# A minibinder against the murein hydrolase transporter LrgA

The target was the murein hydrolase transporter LrgA, from Pseudomonadota.

Target sequence: MRLSDVATIRTNFPEAHFWIIRRGSAERCGAPGRVFNTEHIGVLVNRTDIVLPDYLFYALMHVHQQGYWERLATGTLNLVNIRVSDVQRIELSPR

Starting binder: SLEAREAEIRGHLESLRGSTASESLLTPSERSYLLSKIGEAERKLEVAGAEKDPAKKEAKLTAVFSFWAFLNWQFWRRVVENSQ

Computed backbone of the complex, before any changes:
């Protein structure tokens, strides 16, 4: 079960429950936030019977704190980027 | 308050530990993994509870809450997948 199975994920998504920083330093890239930005990756939870948006926000904060996004980022020269598809493919046990 | 947050997080971990221990839809391997990680989160909560600096304590409590939310997500997704 991937994140896209329970949530809609896209950029420029002001209706989303929260947003993931897509670009920036390795420490900021992939961090969830509460402030809309057209370039951030918005996450709107569809299956609130499976996961509450607020709990998913903090779960993704943990994923970021563990360095998951830094390993997946496709940065060039000191920039780190993550893709919408990378967020869509998050699994319970990313193996 | 930080004390109220600490108590709330402790309650969350206690509930998740109870659910993980008793949930028949978990495999033995999944149960062992989650119980081990819950134990890790509980030890981090003890460290956070002992922190004297309010700003550092708040940061540590937030990290423990985030870890709990991740483990709670791992628990429920496994239960849902195993029920299908």
């Amino acid at each position: 079960m991937r994140l896209s199975d329970v949530a809609t994920i896209r950029t420029n998504f002001p209706e989303a429950h929260f947003w993931i920083i897509r670009r920036g330093s390795a420490e900021r890239c992939g961090a969830p936030g509460r402030v809309f930005n057209t370039e951030h990756i918005g996450v709107l939870v569809n299956r609130t019977d499976i996961v509450l948006p607020d709990y998913l926000f903090y779960a993704l904060m943990h994923v970021h704190q563990q360095g998951y996004w830094e390993r997946l980022a496709t940065g060039t020269l000191n920039l780190v980027n993550i893709r919408v598809s990378d967020v869509q493919r998050i699994e319970l046990s990313p193996r | 308050s930080l004390e109220a947050r600490e108590a709330e997080i402790r309650g969350h971990l206690e509930s998740l530990r109870g659910s993980t221990a008793s949930e028949s839809l978990l495999t033995p391997s999944e149960r062992s993994y989650l119980l081990s990680k819950i134990g890790e989160a509980e030890r981090k909560l003890e460290v956070a509870g002992a922190e004297k600096d309010p700003a550092k304590k708040e940061a540590k409590l937030t990290a423990v809450f985030s870890f709990w939310a991740f483990l709670n997500w791992q628990f429920w997704r496994r239960v849902v997948e195993n029920s299908q």

All structures and binding outcomes here were predicted by computer; none came from an experiment.

## Helix 3 along the target surface

With the first substitution, R77→V in the binder's third helix, the predicted hold on the target tightened greatly. Arginine had rested against the target's M1, whereas valine met both M1 and L92. A compact, nonpolar side chain probably suited these greasy neighbours better than a long, charged one. Binder R78 also settled against target S93. This variant became the baseline, the design on which further substitutions were made.

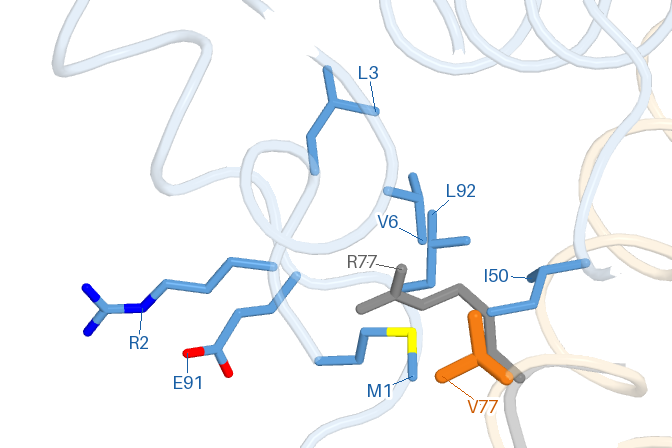
R77→V beside target M1, L3 and L92, with the old side chain gray, the new one orange and target residues blue. Throughout, dashed lines are the polar contacts of just the one model drawn; only those that persist from model to model count as bonds in the text.

In the next step, F67→H was expected to leave binding about as it was. Either ring lay against the target's H62, suggesting that this contact tolerated some polarity. Binder R78 stopped leaning on target S93, and the baseline was kept.

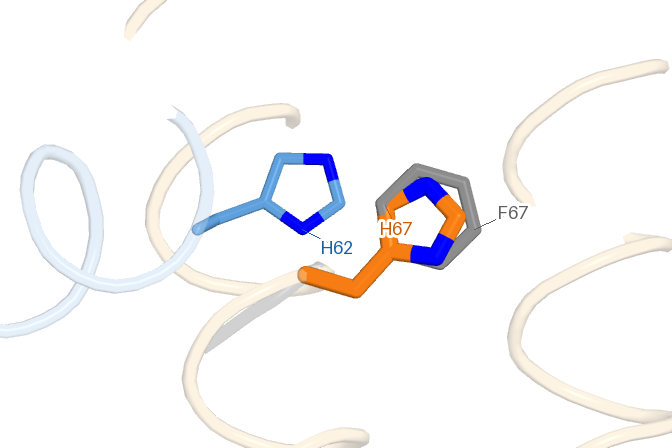
F67→H next to target H62.

The binder was then modified through N72→G, and its predicted affinity fell sharply. Asparagine had only grazed the target's Y55, yet the glycine variant could not be placed reliably on the target. So faint a contact hardly explains the loss; more likely, flexible glycine destabilized the helix carrying the interface. N72 stayed.

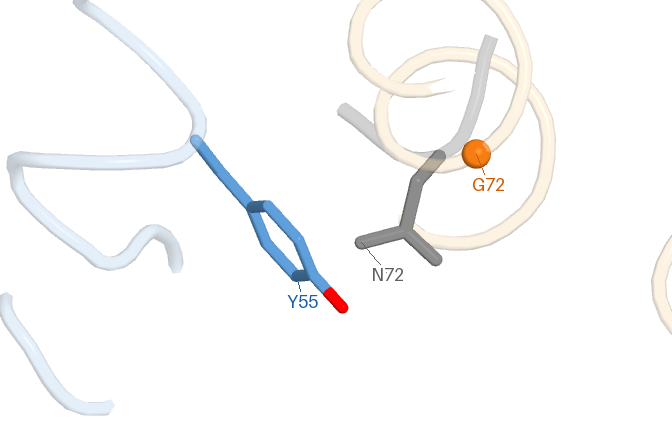
N72→G near target Y55.

The predicted effect of F65→W with E81→V was weaker binding. Tryptophan kept phenylalanine's contacts with target Y55 and Y58. Glutamate had lain against target M1 and hydrogen-bonded to its backbone, while valine scarcely reached it. Either that loss or the bulkier ring could have been responsible, and both substitutions were dropped.

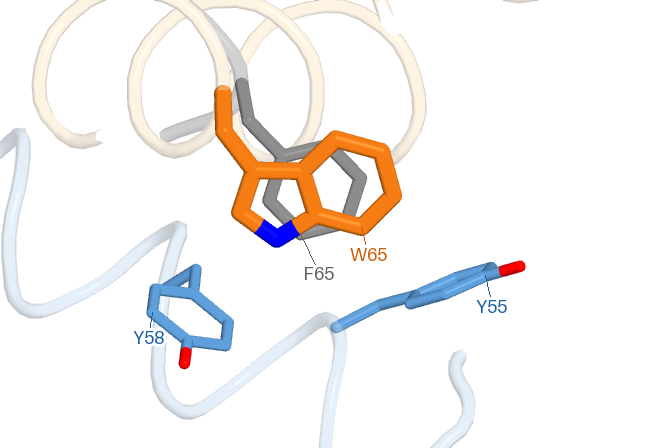
F65→W beside target Y55 and Y58.

## The target's C-terminal loop and its neighbours

For R78→A, the computed verdict on binding was a gain. Arginine had touched target S93 but sat close to the similarly charged R95. Alanine lay against target P94 instead, and the binder's second helix joined in: E30 and L34 met P94, and Y33 met R95. Removing the arginine probably relieved repulsion and made room for the target's tail. A78 entered the baseline.

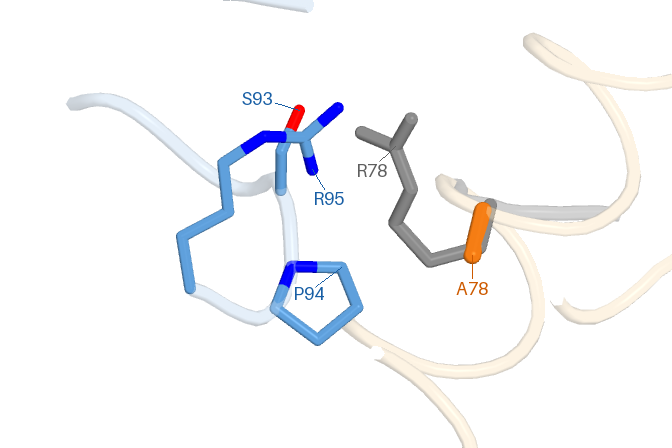
R78→A beside target S93, P94 and R95.

With Y33→F and T62→Y in place, the binder was predicted to bind about as well as before. Phenylalanine preserved the contacts with target P94 and R95, so the hydroxyl at 33 looked dispensable. Tyrosine at 62 pressed against target Y58 and M61, which threonine had only brushed, but binder A69 lost touch with target Y55. The pair was not retained.

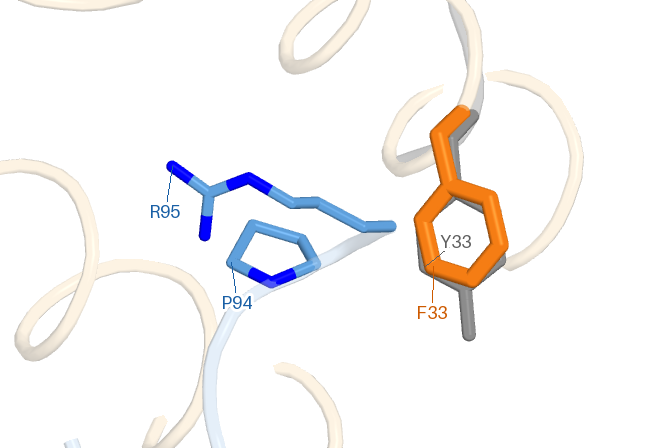
Y33→F next to target P94 and R95.

With S66→A and W73→L, the modelled grip tightened. Alanine kept serine's contacts with target Y58 and H62 and added M61, against which binder T62 now also rested. Tryptophan had spread across target L3, V51, L56, A59, L60 and L92; leucine touched only V51 and L92, and binder A69 lost target Y55.

A broader footprint was therefore not necessarily better. Leucine may have fitted this hydrophobic patch with less strain, or alanine may have steadied the helix and suited its largely nonpolar surroundings. This step could not separate the two, and both joined the baseline.

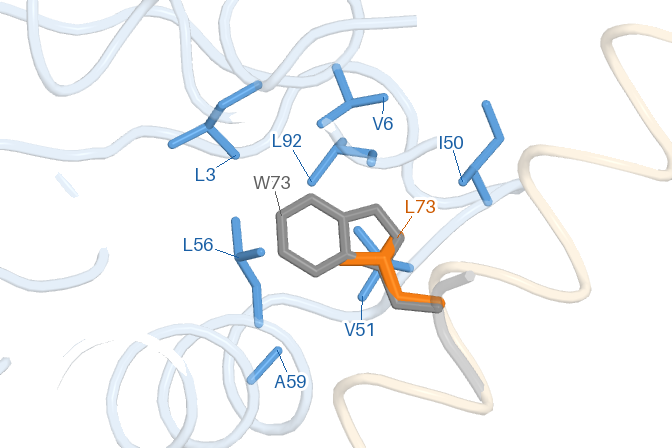
W73→L among target L3, V51, L56, A59 and L92.

L73→M together with A78→F was expected to make little difference to binding. Methionine added target A59 to leucine's partners, and phenylalanine reached target S93 as well as P94. Binder Q74 gained a hydrogen bond to the backbone of target L92, while binder A69 and W76 met target Y55 and I50, respectively. However, the second-helix contacts that had arrived with A78 disappeared, perhaps because a bulky residue again stood in their way. The baseline did not change.

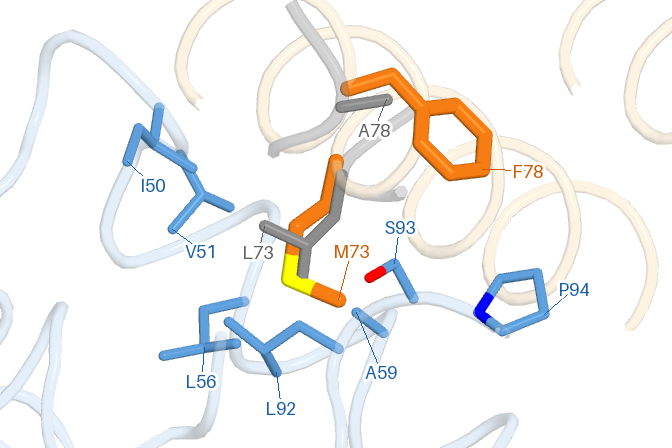
L73→M and A78→F with target V51, A59, L92, S93 and P94.

When the binder was modified through L73→M alone, its predicted affinity held steady. Methionine kept target V51 and L92 and this time added L56, and the extra contacts of binder A69 and W76 appeared again. The patch seemed to accept either medium-sized nonpolar side chain, and L73 remained.

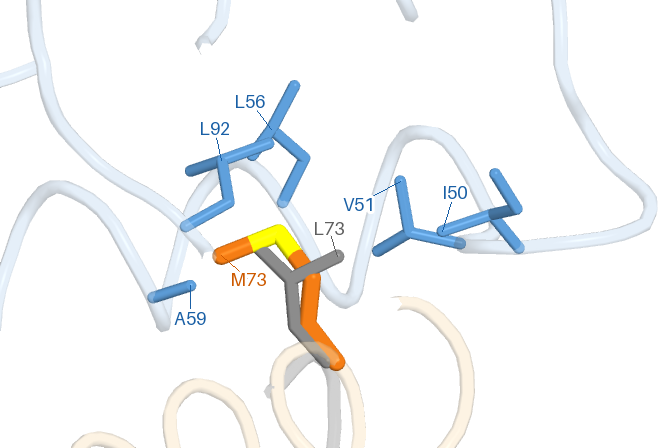
L73→M among target V51, L56 and L92.

## The target's helical face

The expected effect of F65→Y was binding neither stronger nor weaker. Tyrosine stayed against target Y58 but left Y55, while binder W76 picked up target I50. The hydroxyl found no hydrogen-bond partner on the target, which may be why it offered nothing. F65 was kept.

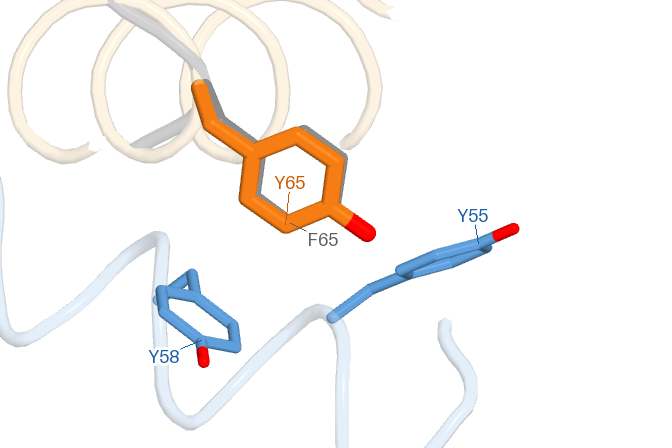
F65→Y beside target Y55 and Y58.

The binding prediction for F67→L was no change. Leucine took over the contact with target H62, suggesting that an aromatic ring was unnecessary. Binder V80 also came against target M1, but the substitution was not carried forward.

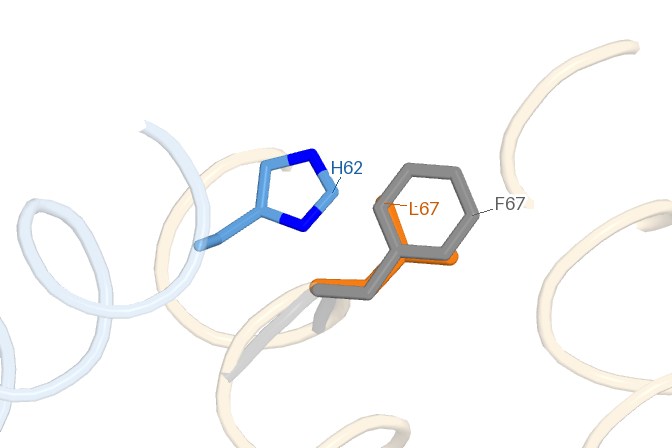
F67→L next to target H62.

With F67→M in place, the binder was predicted to bind much the same. Methionine met target H62 just as phenylalanine, histidine and leucine had. The position apparently cared little about the exact shape of its side chain, and F67 stayed.

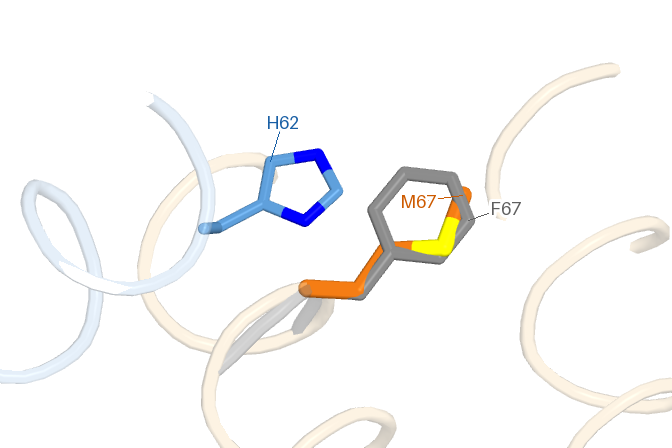
F67→M next to target H62.

## Around the rim of the interface

With Y33→F and W76→R, the computed hold on the target was essentially unchanged. The ring at 33 again stayed against target P94 and R95. Where tryptophan had skimmed target I50, arginine lay against it and hydrogen-bonded to the backbones of D49 and I50. The cost of stripping water from arginine may have offset those bonds, as may a new approach between the negative charges of binder E81 and target E91. Neither substitution was kept.

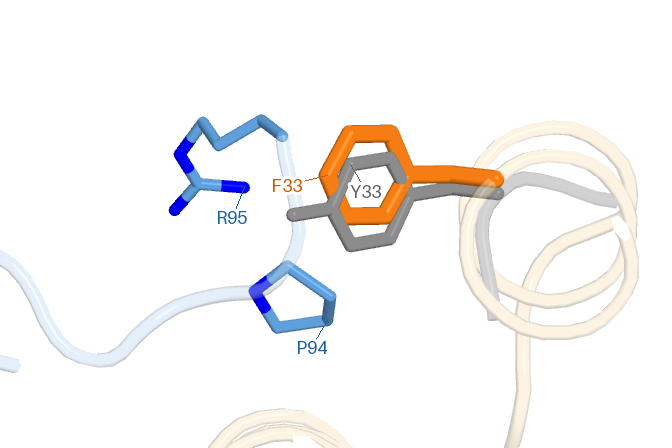
Y33→F beside target P94 and R95.

E81→H was expected to leave binding much as it stood. Glutamate had touched target M1 and hydrogen-bonded to its backbone and to S93; histidine made no consistent contact. Those bonds probably contributed little net energy, as is common where water competes for them. This also cautions against blaming E81→V alone for the earlier loss alongside F65→W. The baseline retained E81.

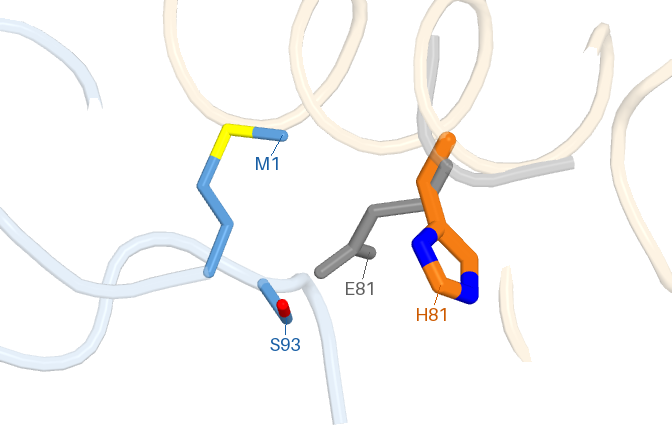
E81→H near target M1 and S93.

The binder was next modified through T62→F and W68→H, and its predicted affinity stayed level. Phenylalanine reached target Y58 in addition to threonine's partner, M61. Histidine kept tryptophan's contact with target Y55 and added a hydrogen bond to it. Binder W76 gained target I50, but binder A66 lost M61, so the larger residue at 62 may simply have traded one contact for another. The pair was set aside.

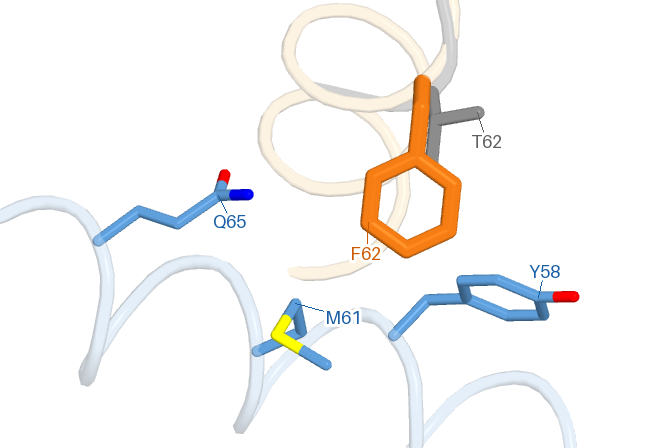
T62→F beside target Y58, M61 and Q65.

L34→F was predicted to make binding neither tighter nor looser. Both side chains rested on target P94, and binder V80 gained target M1. Leucine apparently already offered the small proline ring enough nonpolar surface, and the baseline stood.

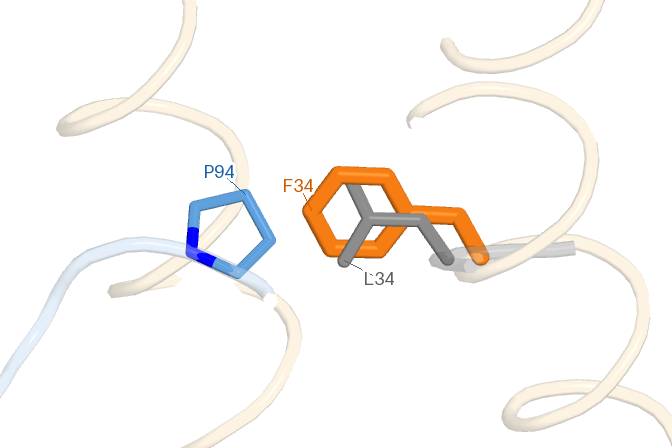
L34→F next to target P94.

## The whole interface

The best design carried S66→A, W73→L, R77→V and R78→A. It was predicted to bind far better than the starting binder, and its interface was modelled with confidence.

Final binder: SLEAREAEIRGHLESLRGSTASESLLTPSERSYLLSKIGEAERKLEVAGAEKDPAKKEAKLTAVFAFWAFLNLQFWVAVVENSQ

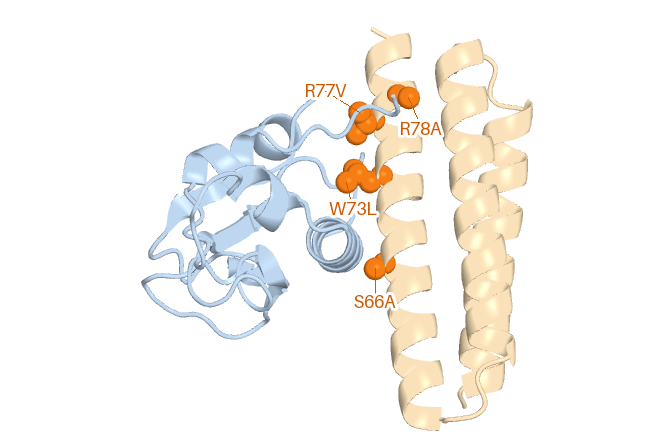
The final complex, with the target pale blue, the binder pale orange and side chains that differ from the start as orange spheres.

The predictions favored an intact third helix with a largely nonpolar face. Binder F65, A66, A69 and F70 covered the target's helix between Y55 and V63, although A69 and F70 were never varied. Further along, the predictions favored valine at 77 against target M1 and L92, and leucine or methionine at 73 against target V51 and L92, in combination with alanine at 66. A small, uncharged residue at 78 seemed to let binder E30, Y33 and L34 reach the target's tail at P94 and R95; phenylalanine there, tried with M73, exchanged those contacts for others without benefit.

Binder position 67 tolerated every side chain tried, and variants with larger rings at 34 or 62, or new hydrogen bonds from 68 or 76, brought no predicted advantage. The predictions argued against arginine at 77 or 78, glycine within the helix at 72, and the pairing of tryptophan at 65 with valine at 81.